A binder for this site on the Acb2/Tad1 hairpin domain-containing protein has to satisfy two kinds of chemistry at once. The target's helices and loops present methionines, leucines and aromatic rings, which favor burial, among arginines and lysines, which need water or polar partners. The problem is to cover the greasy groups without stranding the charged ones.

The target sequence is: MDNQHRQIKGYRELNQEEIDLMNEIKAKGEEMRDLIDRVRALAEQAPAEPDAREADHPMYWVRYADGSFRSGLMYLTRAVARPTSF

The starting design, a helical minibinder of 91 residues, is: SKVEEILEEISEESEKTLYENFDELLEELAELSLDEVLEILQVLLENYPAVGVKLFDYIINKLIEENDDEAIEKVNEVHDEAYDYIVEQIQ

Modelled complex:
Amino acid sequence: MDNQHRQIKGYRELNQEEIDLMNEIKAKGEEMRDLIDRVRALAEQAPAEPDAREADHPMYWVRYADGSFRSGLMYLTRAVARPTSF
Amino acid sequence: SKVEEILEEISEESEKTLYENFDELLEELAELSLDEVLEILQVLLENYPAVGVKLFDYIINKLIEENDDEAIEKVNEVHDEAYDYIVEQIQ
Repeated sequence: MDNQHRQIKGYRELNQEEIDLMNEIKAKGEEMRDLIDRVRALAEQAPAEPDAREADHPMYWVRYADGSFRSGLMYLTRAVARPTSF
Repeated sequence: SKVEEILEEISEESEKTLYENFDELLEELAELSLDEVLEILQVLLENYPAVGVKLFDYIINKLIEENDDEAIEKVNEVHDEAYDYIVEQIQ
């Protein structure tokens, strides 16, 4: 079998509005990482109680928020680019 | 190596087939180290993002429940590198 499918060129030509949205999505992603880092710093100040459950500590929720935003960023980017090779 | 064998199998499948057979992919990854899984994750995120995000979510959820911050950071770094790569491919 030919391995030519290893090239990922399934994107279509984006119009200017789509290009601007892609750039904005990337910029907002960077802002969101900064915001998450600020909340993480706050969460790290919370005392660790010996008998507390993990979900009682704010760091538990920061970790999930961080992962959720990363997944959402990838999905949102895909929605604008609408690649044809997926 | 085992990683190379799995990557070759992935390259022969469509994203739709990999996505529909995700549990079989997880079975193949079960005996690998985290670093080996991360090599595969990066390739999936860059080339098959629907499958890659699905695997990313699975790994992150598992590591959060295990309270493994160092591993979570490694996984997030792989995601960020793959995302930057994908954005660079779009004109």

All structures and binding outcomes here are computed predictions, not measurements.

At the start, the binder's fourth and fifth helices supply most of the interface. Its Val53, Tyr83 and Ile86 gather around target Met74, its Ile64 rests against target Tyr60, Arg63 and Tyr64, and several of its acidic side chains pair with target arginines. Each round makes one or more swaps in the current lead, the best design so far.

Round 1 swaps binder Val87 to Tyr, and predicted affinity rises. The valine, on the fifth helix, only grazes target Lys26. The tyrosine lies against target Met22 and Lys26 and forms a hydrogen bond with Asn23. It probably suits this mixed patch because its ring can cover nonpolar atoms while its hydroxyl serves a polar neighbor. The variant becomes the current lead.

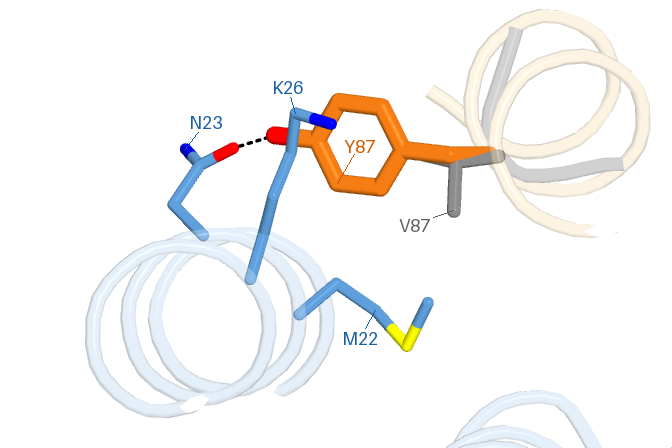
Binder Val87 to Tyr, with the old side chain in gray, the new one in orange, and target Met22, Asn23 and Lys26 in blue. In every panel, a dashed line is a polar contact in that particular model; only those that persist from model to model count as bonds in the text.

Round 2 changes binder Gln91 to Val, leaving predicted affinity about the same. At the end of the chain, a faint contact with target Ile19 gives way to packing against target Met22. A terminal residue may be too mobile to profit from that contact, and the current lead keeps Gln91.

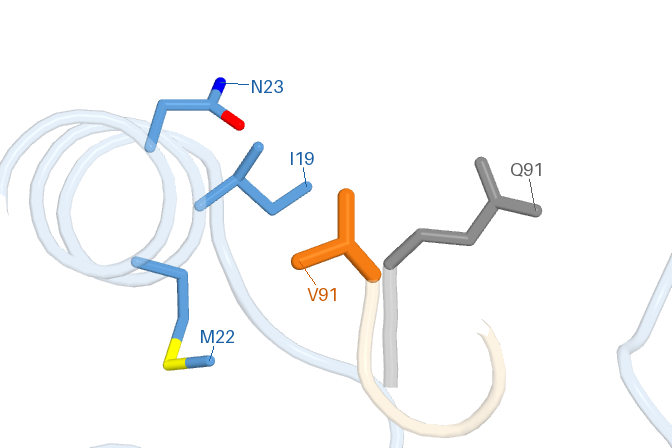
Binder Gln91 to Val, beside target Ile19, Met22 and Asn23.

In round 3, binder Ala50 to Trp makes predicted affinity fall. The alanine, on the fourth helix, brushes target Arg78 and Phe86, while the far larger tryptophan brushes only Arg78. Binder Tyr19 also loses target Phe86, and binder His79 loses target Met74. The ring seems to disturb the interface without finding a surface of its own, so Ala50 stays.

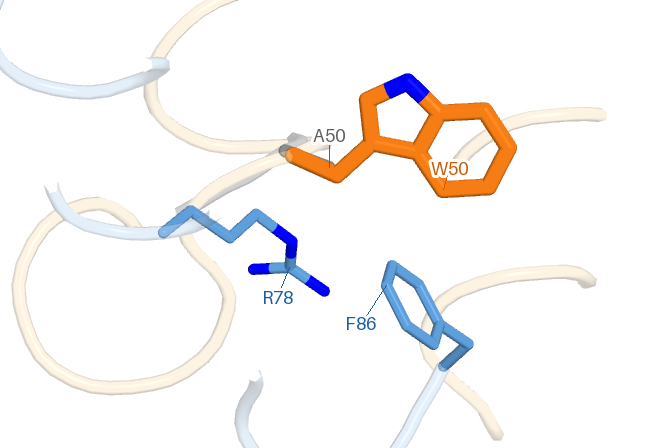
Binder Ala50 to Trp, with target Arg78 and Phe86.

Round 4 combines binder Asn47 to Trp with Tyr87 to Leu, and predicted affinity holds roughly steady. On the third helix, the asparagine hardly reaches target Lys9, whereas tryptophan lies against His5, Ile8 and Lys9. The leucine keeps target Lys26 but gives up Met22 and the hydrogen bond to Asn23, and binder Asp84 loses its salt bridge to target Lys26. A gain may be cancelling a loss, though the paired swaps cannot be separated. Neither is kept.

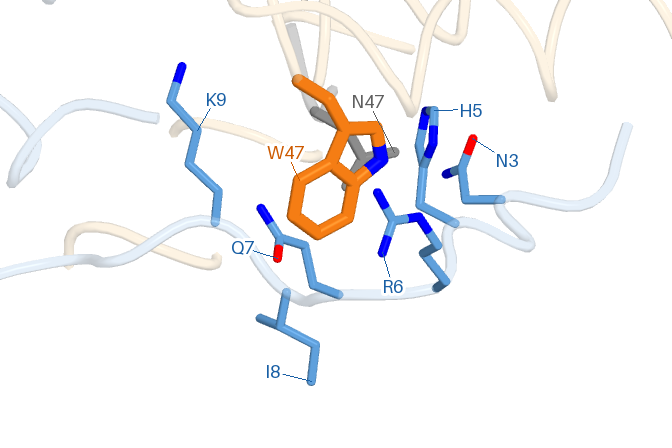
Binder Asn47 to Trp, near target His5, Ile8 and Lys9.

Round 5 takes binder Tyr19 to Trp, and predicted affinity falls. Either ring, projecting from the second helix, rests on target Phe86, so the local contacts do not explain the result. Binder Leu45 and His79 lose touch with target Met74, which suggests that the larger ring shifts the wider fit. Tyr19 remains.

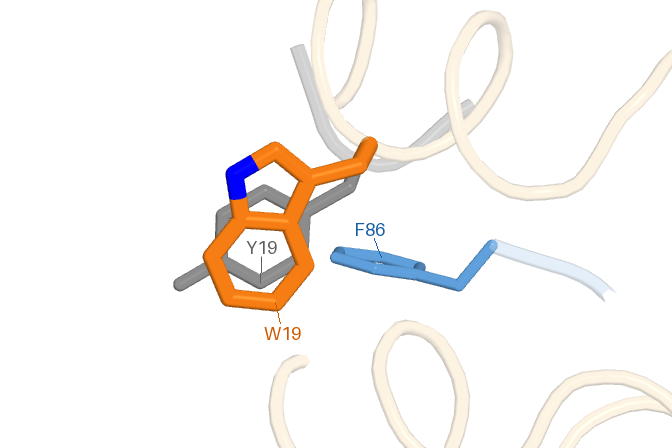
Binder Tyr19 to Trp, next to target Phe86.

With binder Val53 to Tyr in round 6, predicted affinity falls. From the fourth helix, both side chains contact target Ser71, Met74 and Tyr75. Contacts elsewhere rearrange: some form, notably with target His5, but binder Glu15 loses its salt bridge to target Arg78, and binder Tyr19 and Leu45 leave target Phe86 and Met74, respectively. The tyrosine may be too bulky for a space that valine already fills. The swap is dropped.

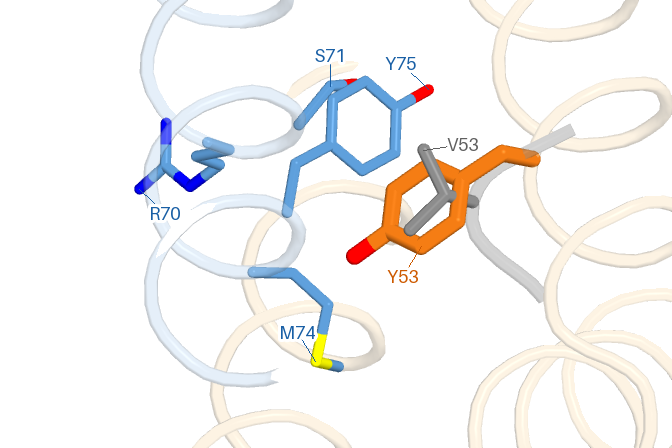
Binder Val53 to Tyr, with target Arg70, Ser71, Met74 and Tyr75.

Round 7 swaps binder Asn47 to Gln, with little change in predicted affinity. The amide now sits on a longer side chain, yet it still only skims target Lys9. Similar chemistry and similar contacts fit the similar result, and Asn47 stays.

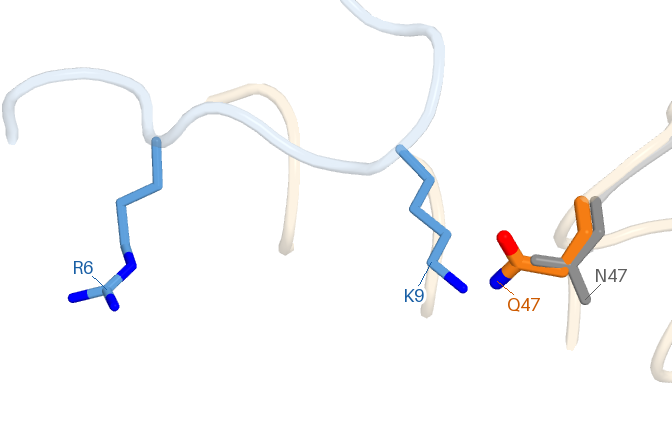
Binder Asn47 to Gln, near target Arg6 and Lys9.

Round 8 pairs binder Pro49 to Gln with Ile90 to Tyr, and predicted affinity rises. In the current lead, the proline at the start of the fourth helix makes only glancing contact with target Arg78. Glutamine lies against target Met74 and Arg78 and forms a hydrogen bond to the Met74 backbone, something a proline side chain cannot do. On the fifth helix, tyrosine keeps the isoleucine's contacts with target Tyr11, Leu14, Met22 and Ala81 and extends to Ile8, covering more of a largely nonpolar patch. Either swap could be responsible, and both enter the current lead.

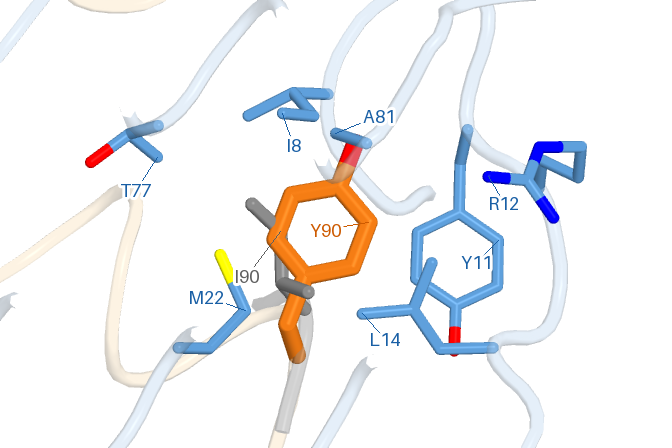
Binder Ile90 to Tyr, among target Ile8, Tyr11, Leu14, Met22 and Ala81.

In round 9, binder Gln89 to Ala causes predicted affinity to fall. The glutamine, on the fifth helix, lightly touches target Gln7, Ile8 and Tyr11, while alanine settles against Ile8 alone. Binder Lys16 loses target Phe86, and binder Gln49 loses its hydrogen bond to the target Met74 backbone. The longer side chain may help position the binder despite its light contacts, and it is retained.

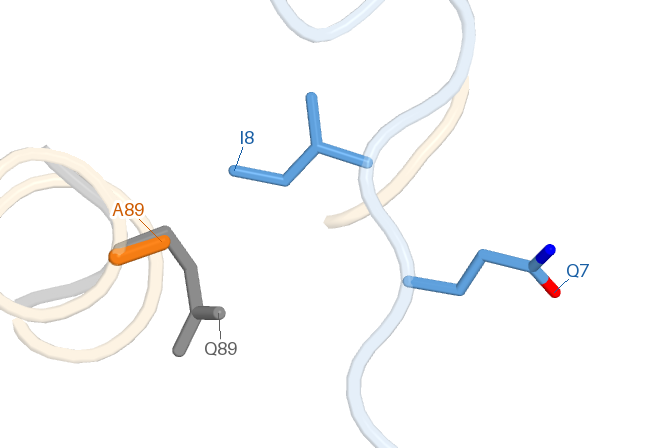
Binder Gln89 to Ala, beside target Gln7 and Ile8.

Round 10 changes binder Val53 to Ala, and predicted affinity falls. Alanine still meets target Met74 and Tyr75 but no longer reaches Ser71. New contacts elsewhere, including a hydrogen bond from binder Asp57 to target Tyr75, do not make up the difference. Together with round 6, this suggests a space sized for a medium side chain, which tyrosine overfills and alanine underfills. Val53 stays.

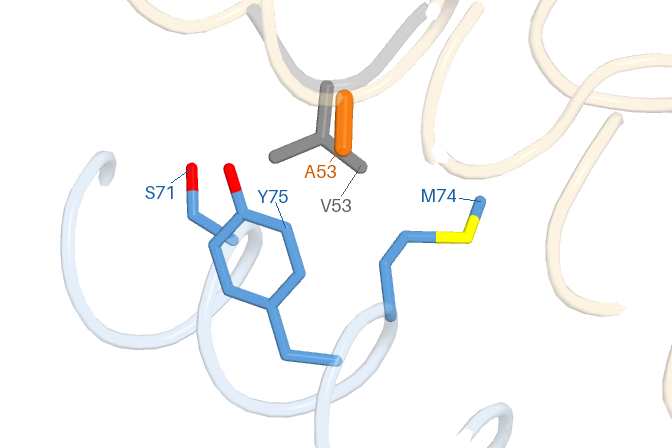
Binder Val53 to Ala, with target Ser71, Met74 and Tyr75.

Round 11 makes two binder swaps, Asn67 to Ser and Ile72 to His, and predicted affinity falls sharply. In the loop between the fourth and fifth helices, asparagine touches target Glu54 and hydrogen bonds to target Arg63, while serine bonds to Glu54 instead. On the fifth helix, histidine presses against Arg63, which isoleucine scarcely reaches. Binder Asn76 gains a hydrogen bond to target Asp66, but binder Asn61 leaves target Tyr64, and binder Glu65 loses its hydrogen bonds to target Tyr60 and Tyr64. The loosened hold on these tyrosines is a plausible cause, though neither swap can be blamed alone. Both are discarded.

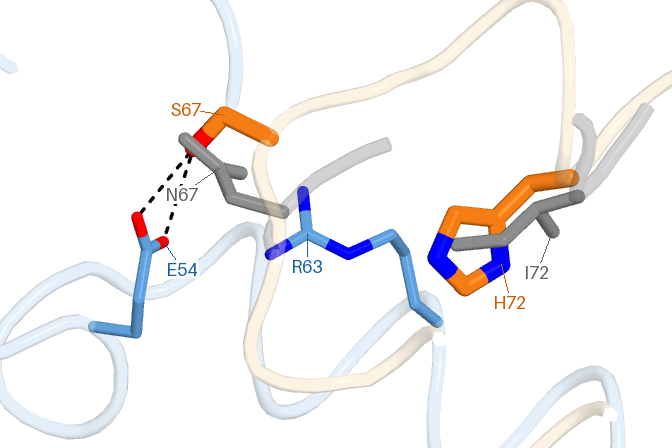
Binder Asn67 to Ser and Ile72 to His, with target Glu54 and Arg63.

When round 12 swaps binder Glu46 to Tyr, predicted affinity falls. This third-helix position merely trades a marginal contact with target Ile8 for one with Lys9, while binder Leu45 and Gln49 come away from target Met74. The ring apparently unsettles its neighbors and buries little in return. The current lead is unchanged.

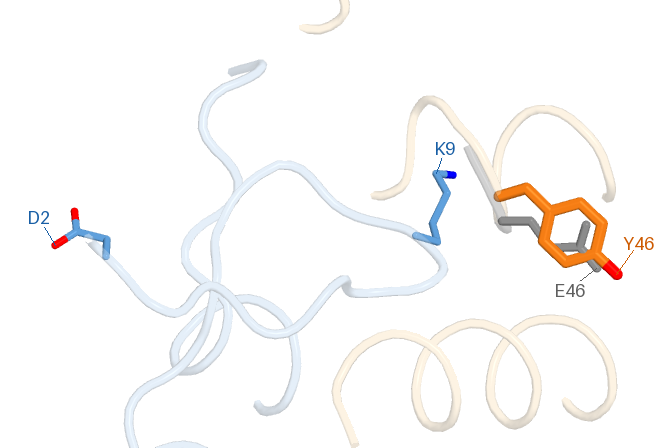
Binder Glu46 to Tyr, near target Asp2 and Lys9.

Round 13 takes binder Ile64 to Leu, and predicted affinity falls steeply. Both isomers, on the fourth helix, contact target Tyr60, Arg63 and Tyr64. As in round 11, however, binder Asn61 and Glu65 lose their packing and hydrogen bonds, respectively, with the target tyrosines. Isoleucine branches closer to the backbone than leucine, and that shape may let the neighboring polar groups line up. Ile64 is kept.

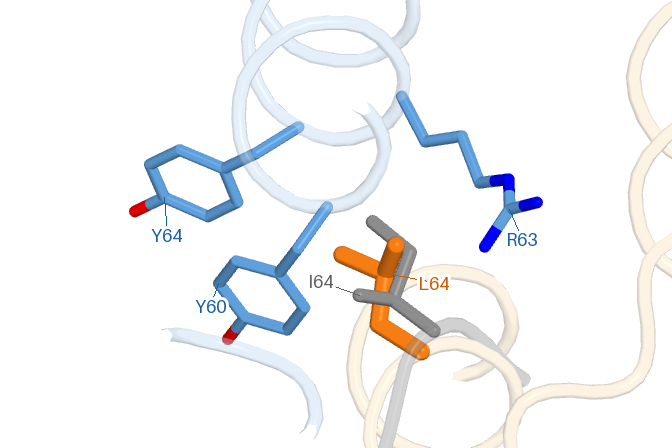
Binder Ile64 to Leu, against target Tyr60, Arg63 and Tyr64.

In round 14, binder Glu15 to Val leaves predicted affinity essentially level. This second-helix residue keeps its contact with target Phe86 but forfeits the salt bridge to Arg78. Binder Gln49 also loses target Met74 and Arg78, while binder Glu12 picks up target Ser85 and Phe86, perhaps in compensation. The salt bridge thus appears replaceable, but with nothing gained, Glu15 remains.

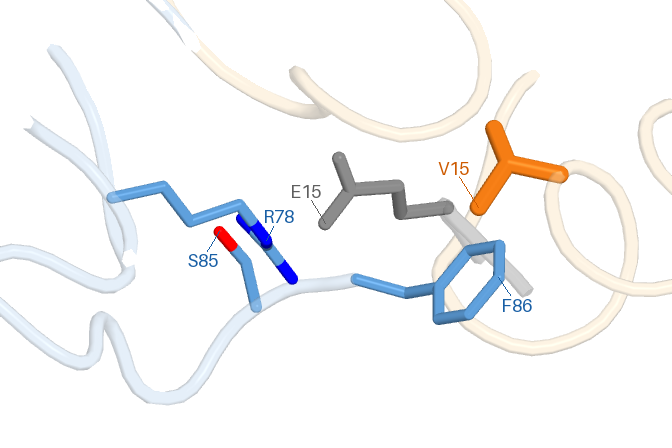
Binder Glu15 to Val, with target Arg78, Ser85 and Phe86.

Round 15 swaps binder Glu46 to Ile, and predicted affinity rises. Where glutamate only grazes target Ile8, isoleucine rests against target Arg6, whose side chain offers a hydrocarbon stretch below its charged tip. Binder Leu7 gains target His5, and binder Glu15 gains a hydrogen bond to target Ser85. Binder His79 leaves target Met74, and binder Gln49 gives up its packing on target Arg78 and its bond to the Met74 backbone, so that bond seems dispensable. Given the result with tyrosine, compact shape probably matters more here than simply removing a charge. Ile46 joins the current lead.

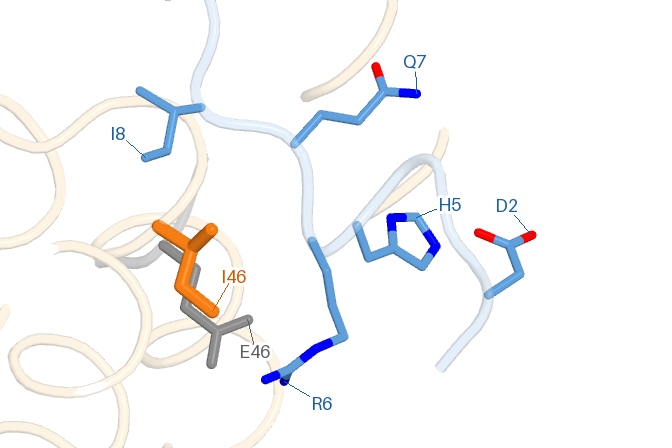
Binder Glu46 to Ile, beside target His5, Arg6, Gln7 and Ile8.

Round 16 changes binder Gln49 to Pro, the starting residue, and predicted affinity falls by a wide margin. In this lead, glutamine lies against target Met74 and hydrogen bonds to Arg78. Proline only leans on Arg78, and binder Glu15 and Tyr19 lose target Ser85 and Phe86, respectively. This isolates one of the swaps from round 8: glutamine matters in the present design, probably through its reach and polar tip, while the separate worth of binder Tyr90 remains unknown. Gln49 stays.

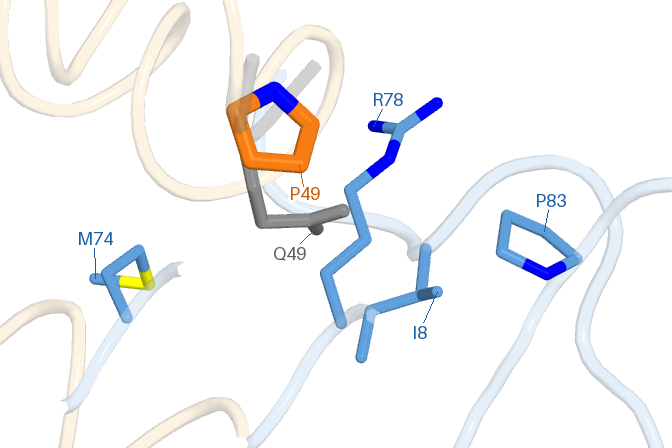
Binder Gln49 to Pro, with target Ile8, Met74, Arg78 and Pro83.

The best design overall is the lead from round 15, which carries Ile46, Gln49, Tyr87 and Tyr90. Its predicted affinity is far above that of the starting design, and its interface is modelled with confidence.

Its sequence is: SKVEEILEEISEESEKTLYENFDELLEELAELSLDEVLEILQVLLINYQAVGVKLFDYIINKLIEENDDEAIEKVNEVHDEAYDYIYEQYQ

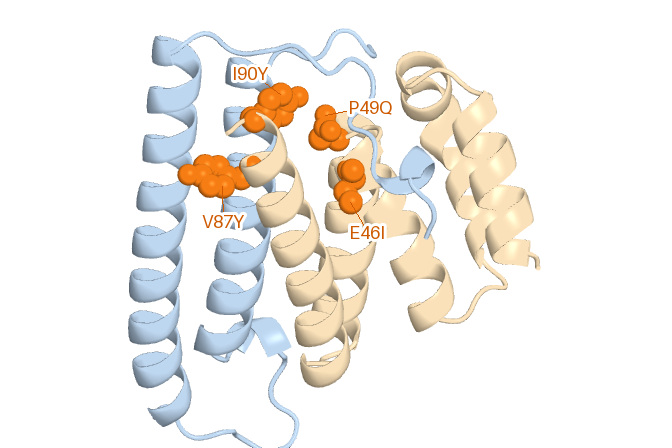
The whole final complex, with the target in pale blue, the binder in pale orange, and the side chains that differ from the start as orange spheres.

For this target, the predictions favor closely fitted nonpolar side chains bordered by hydrogen bonds. Around target Met74, they favor a medium-sized valine at binder position 53 and a glutamine at 49 that can also reach target Arg78. At target Tyr60, Arg63 and Tyr64, they favor isoleucine at binder position 64, with the contacts of binder Asn61 and Glu65 intact. Binder Phe56, Tyr83, Asp69 and Asp80 supply aromatic packing and salt bridges in both the starting and final models, although no round tests them.

Toward the edges, the predictions favor a compact hydrophobic residue at binder position 46, against target Arg6, and a ring with a polar tip at 87, against target Asn23 and Lys26. Tyrosine is also accommodated at binder position 90. They disfavor large rings at binder positions 46, 50 and 53, tryptophan at 19, and alanine at 53 or 89. Above all, they disfavor proline at 49 and swaps that loosen the binder's hold on target Tyr60 and Tyr64, even one as modest as isoleucine to leucine.